A nanobody against a Chryseobacterium single-stranded DNA-binding protein

The starting design is a nanobody modelled against the strands of a single-stranded DNA-binding protein from the Chryseobacterium group. All structures and effects described here come from calculation, not experiment.

Target sequence: MSLRNKVTLIGHTGKEVEIFNYENGNKQATVSIATNDYYTKANGEKVEETQWHNLVAYGKTAEVMEKYMPKGKEIAIEGKLTYRSYDDKDGVKRMITEIRVEELVLLGSK

Starting nanobody: QVQLVESGGGLVQPGRSLRLSCAASGYDSSEFMMAWYRQAPGKQRELVASINDEDNKYYADSVKGRFTISRDNGKNTVYLQMNSLKPEDTAVYYCNVRLLDYWGQGTQVTVSS

Residues are numbered sequentially along each chain, without an antibody numbering scheme. The nanobody's N-terminus and CDR1 lie along target residues R84 to K89, with V2 and G26 making backbone hydrogen bonds to D87. CDR2 gathers around the target's Y22, while CDR3 reaches its E18, Y86 and I96. Each variant mutates the nanobody and is compared with the template, the best design so far.

The mutation Y58G, in CDR2, is predicted to stabilize the complex. The tyrosine packed against the target's Y22, whereas glycine only grazes N21 and Y22. Elsewhere, binder M33 gains contact with target Q28, and framework Y37 hydrogen bonds to target E18. Removing the ring may let the nanobody settle differently against the strand. This variant becomes the template.

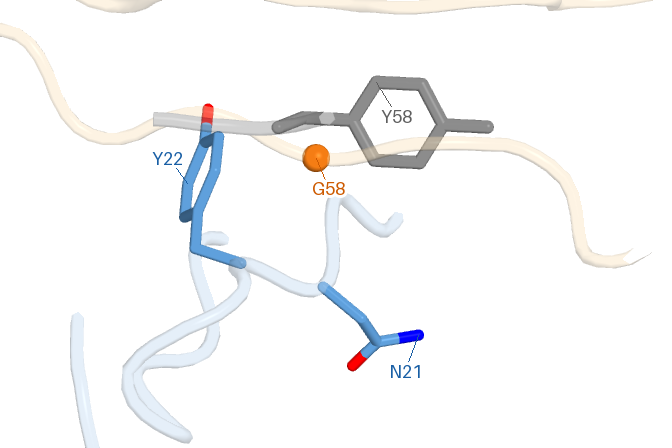
Y58G beside target N21 and Y22, with the old side chain in gray, the new one in orange and target residues in blue. The close-ups each come from a single predicted structure, whose polar contacts are dashed; the text counts only contacts that most of the models share.

Combining G26D, Y27F, F32Y and K57R gives a large predicted loss. In the template, G26 and K57 make backbone hydrogen bonds to target D87 and E23, while Y27 and F32 rest on target Y86 and R84. The variant has no reliable pose, so the damage cannot be traced to one contact.

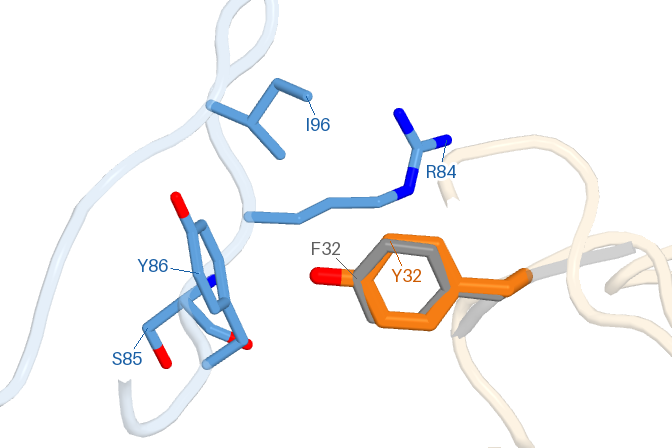
F32Y overlaid on the template's pose, near target R84, S85, Y86 and I96.

A variant with G26S, S50I, L99W and L100Y is strongly disfavored by the calculation. Besides changing G26, it alters S50, which lies against target F20, and two CDR3 leucines that share target I96. The larger side chains may not fit, but the model cannot place this variant with confidence.

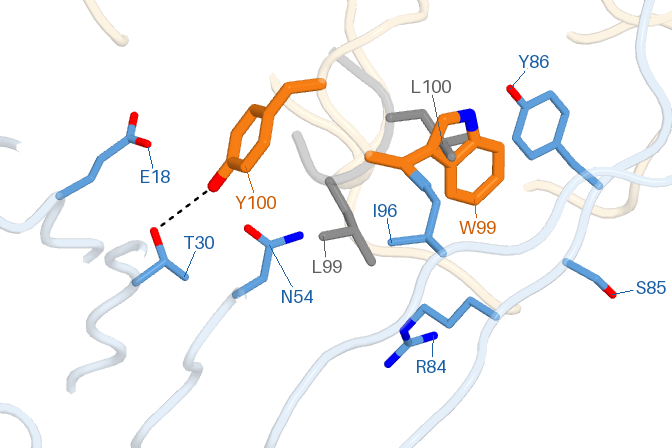
L99W and L100Y with target E18, T30, N54, R84, S85, Y86 and I96.

With F32Y alone, predicted affinity is much lower. This CDR1 phenylalanine packs on target R84, and tyrosine adds only a hydroxyl, yet no dependable pose emerges. The contacts do not explain so large an effect.

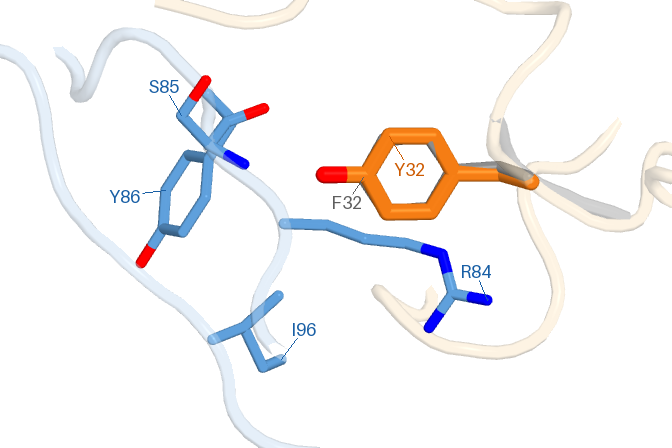
F32Y superimposed on the template's pose, with target R84, S85, Y86 and I96.

Y27G is predicted to destabilize the complex greatly, and leaves its placement uncertain. Glycine removes the ring that lay against target Y86 and makes CDR1 more flexible, either of which could account for the loss.

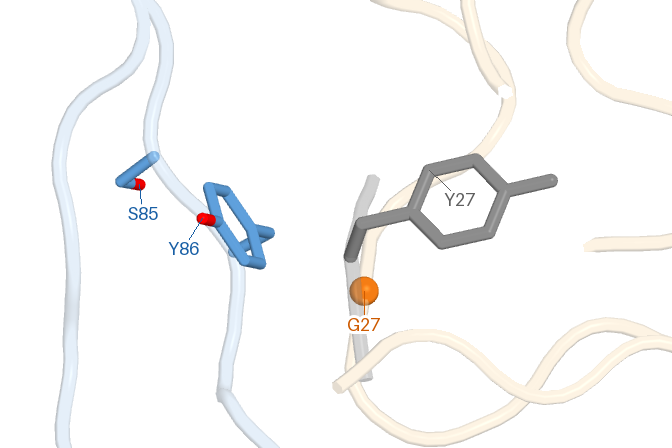
Y27G laid onto the template's pose beside target S85 and Y86.

The N52S and L99H variant is predicted to bind far more weakly, again without a trustworthy pose. N52 packed on target Y22 and hydrogen bonded to Q28, while L99 nestled among target N54, I96 and E98. Serine has less reach and histidine is more polar, but their effects cannot be separated.

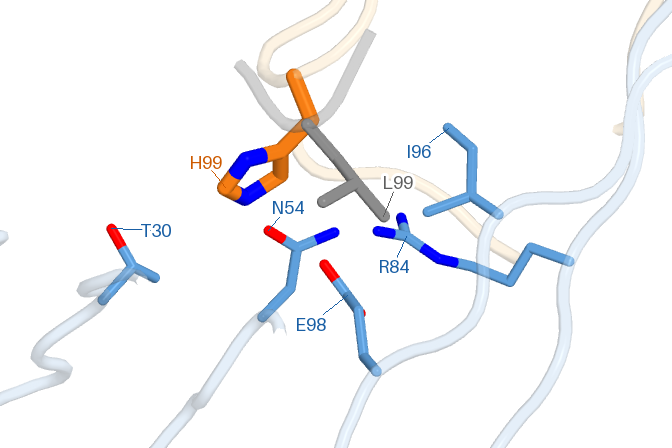
L99H among target T30, N54, R84, I96 and E98.

Together, N56Q and R98G bring a predicted gain. Glutamine keeps the contact with target Y22 and moves its hydrogen bond from N24 to N26. In CDR3, glycine gives up the arginine's salt bridge to target E18 and its packing on F20, and binder M33 loses touch with target Q28. These contacts offer no clear reason for the gain, though the salt bridge appears dispensable. Both mutations enter the template.

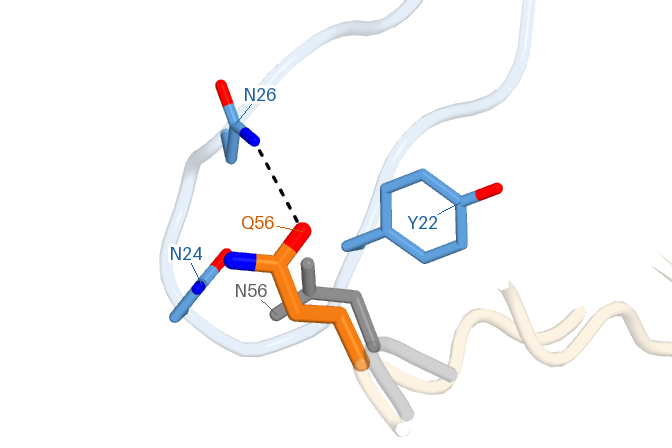
N56Q next to target Y22, N24 and N26.

S50D causes a steep drop in predicted affinity. Serine sat against target F20, whereas aspartate packs on and hydrogen bonds to Y22. Some starting contacts return, including binder F32 with target I96, but the framework loses three anchors: Q1 to target D88, Y37 to E18 and L47 to F20. A charge beside the F20 ring may push the nanobody out of position.

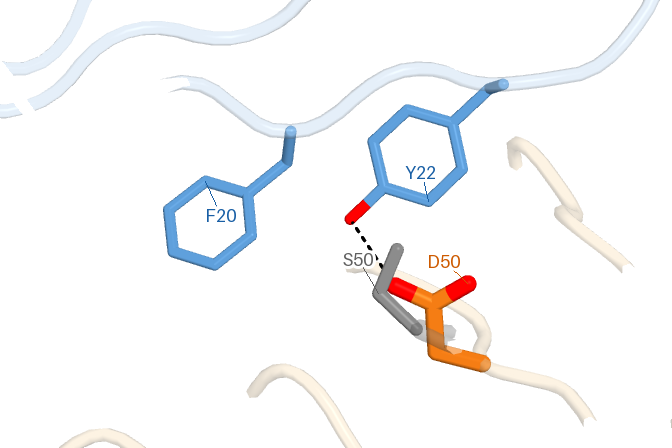
S50D with target F20 and Y22.

F32Y, now on the template carrying Q56 and G98, is again heavily disfavored by the calculation. Phenylalanine still rests on target R84 in the template, but the tyrosine variant cannot be positioned reliably.

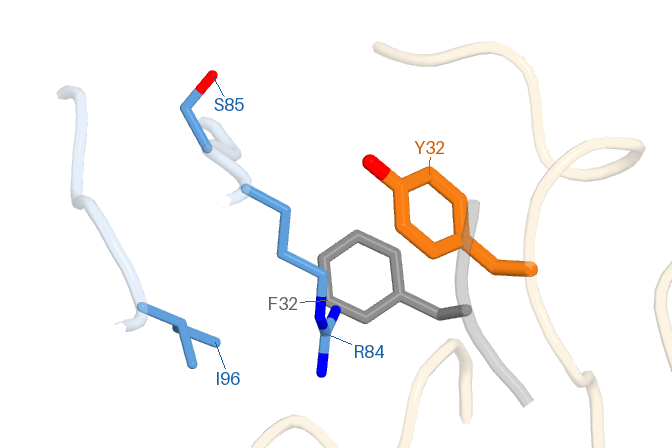
F32Y near target R84, S85 and I96.

Pairing F32Y with Q56D also yields a large predicted loss. It changes both the ring on target R84 and the glutamine touching target Y22 and N26, and the pose is unresolved. Since F32Y alone does the same, this says little about aspartate.

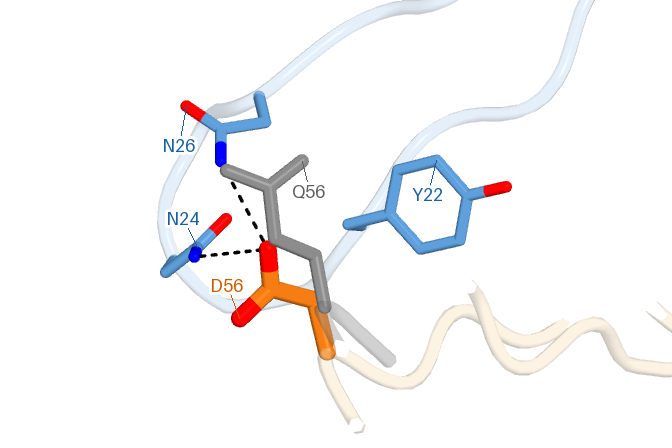
Q56D alongside target Y22, N24 and N26.

Y27R with L99D is predicted to destabilize the complex severely, and no convincing pose remains. Both put charges into packing sites, one against target Y86 and the other among target N54, I96 and E98. The aspartate could also be repelled by E98.

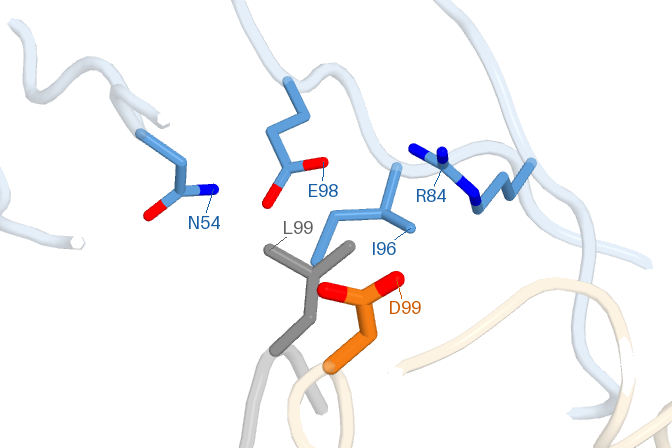
L99D mapped onto the template's pose, with target N54, R84, I96 and E98.

For the CDR2 set D53E, Q56D, K57L and G58Q, predicted affinity is far lower. Locally little is lost: E53 keeps the salt bridge to target R84, D56 the hydrogen bond to N26, and L57 the backbone bond to E23, while Q58 now packs on Y22. However, the framework anchors that S50D removed disappear again. Refilling position 58 may be responsible, though it is not tested alone.

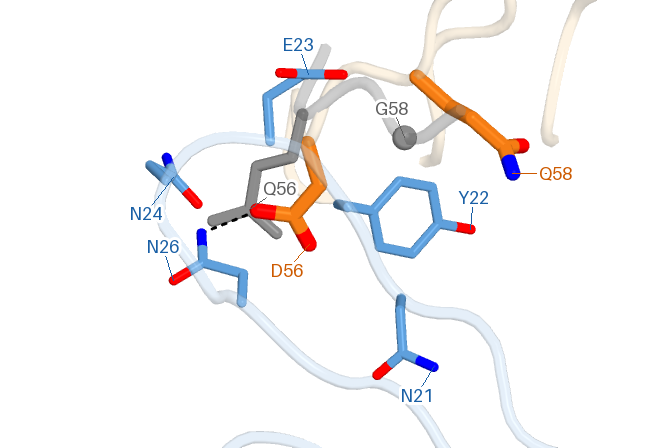
Q56D and G58Q with target N21, Y22, E23, N24 and N26.

Q56D by itself leaves predicted affinity essentially unchanged. Aspartate still lies against target Y22 and hydrogen bonds to N24 instead of N26, suggesting that either asparagine is an adequate partner. The template keeps glutamine.

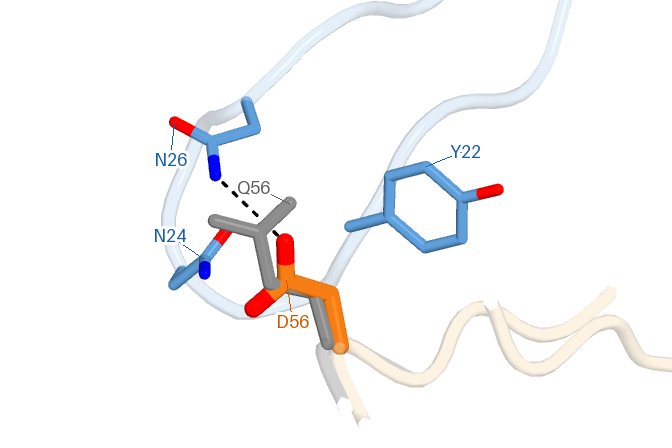
Q56D beside target Y22, N24 and N26.

A variant carrying Q56D, K57L, G58Y and L100I is predicted to bind much more weakly. D56 and L57 preserve their hydrogen bonds, and the restored tyrosine packs on target Y22, but I100 holds only target Y86 and lets go of I96. Binder Q1, M33 and Y37 also lose their contacts with target D88, F20 and E18. This fits the idea that bulk at position 58 shifts the pose, although isoleucine may contribute.

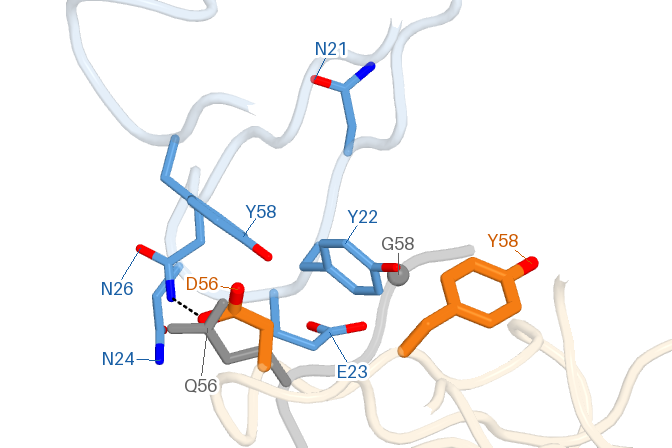
Q56D and G58Y with target N21, Y22, E23, N24, N26 and Y58.

F32Y with G98P is about neutral in the calculation. Here the tyrosine packs on target R84 and adds a hydrogen bond to the backbone of S85. Proline touches target F20, where glycine had no lasting contact, and binder M33 regains target Q28. Proline seems to offset the cost of F32Y, but the template stays as it is.

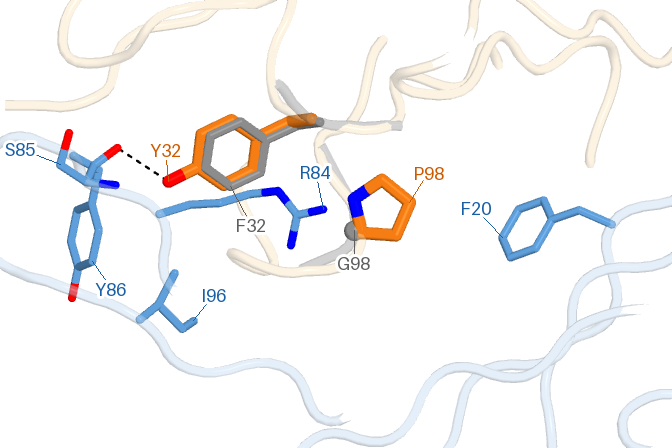
F32Y and G98P with target F20, R84, S85, Y86 and I96.

L99G produces a large predicted loss. The leucine's packing on target N54, I96 and E98 vanishes, and a new contact between binder Y102 and target Y86 does not compensate. This single mutation suggests that the site needs to be filled.

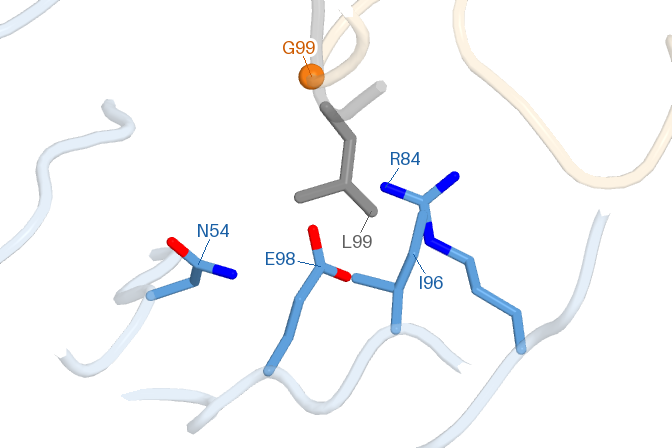
L99G near target N54, R84, I96 and E98.

The combination of F32Y, M33L, Q56D and K57L is favored by the calculation. Y32 rests on target R84 and hydrogen bonds to the S85 backbone, L33 takes over the methionine's packing on F20, D56 bonds to N24, and L57 keeps the backbone link to E23. Alone, F32Y was strongly disfavored and Q56D neutral, so the gain seems to depend on context, with no single mutation earning the credit. All four join the template.

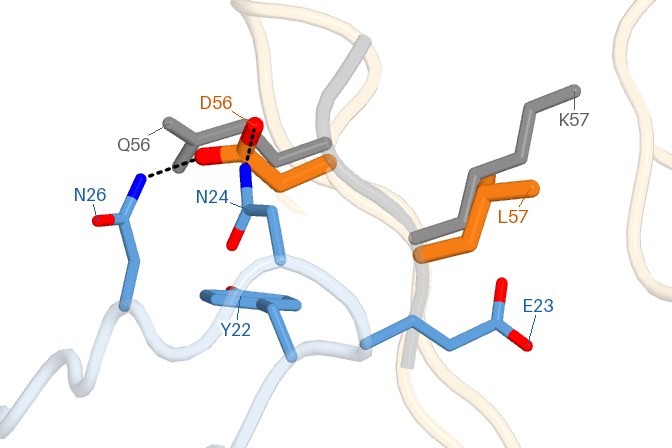
Q56D and K57L with target Y22, E23, N24 and N26.

Introducing N52P, D56H, L57H and L100I lowers predicted affinity sharply and leaves no credible pose. Proline cannot make the hydrogen bond from N52 to target Q28. The other mutations alter residues touching target Y22, N24, E23, Y86 and I96, so the cause remains open.

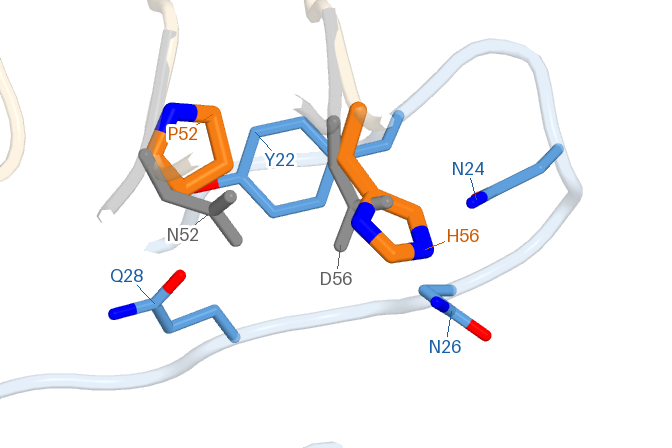
D56H and N52P overlaid on the template's pose, with target Y22, N24, N26 and Q28.

The best design carries F32Y, M33L, N56D, K57L, Y58G and R98G relative to the start. It is predicted to bind far more tightly than the starting nanobody, with a confidently modelled interface.

Final nanobody: QVQLVESGGGLVQPGRSLRLSCAASGYDSSEYLMAWYRQAPGKQRELVASINDEDDLGYADSVKGRFTISRDNGKNTVYLQMNSLKPEDTAVYYCNVGLLDYWGQGTQVTVSS

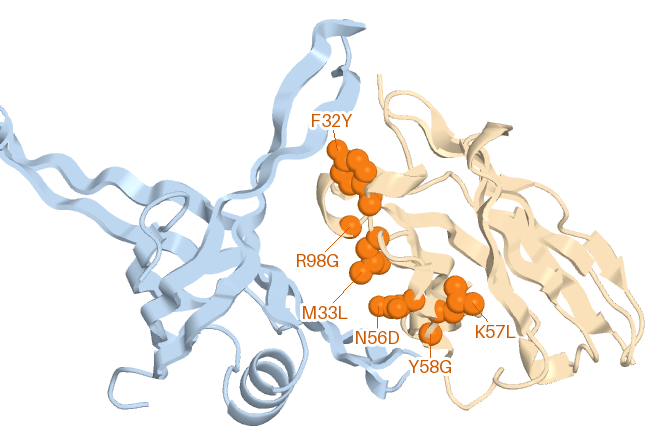
The whole final complex, with the target in pale blue, the nanobody in pale orange and side chains that differ from the start as orange spheres.

The predictions favor a binder that holds two patches of this target. At the first, target Y86 and I96 suit aromatic and aliphatic partners, with the clearest evidence for binder Y27 and L99, supported by L100. Backbone hydrogen bonds from Q1, V2 and G26 secure target D87 and D88, and D53 pairs with target R84. Position 32 carries a ring against R84, though tyrosine is tolerated only with suitable accompanying mutations.

At the second patch, target F20 is best met by uncharged side chains such as L33, L47 and S50, with Y37 bonding to target E18. Around target Y22, the calculation favors glycine at 58, keeps N52 bonded to target Q28, and accepts glutamine or aspartate at 56. Position 57 binds target E23 through its backbone, and position 98 can do without a salt bridge. The predictions argue against aspartate at 50, bulk at 58, stripping the side chain from 27 or 99, and adding local contacts at the expense of the framework's hold.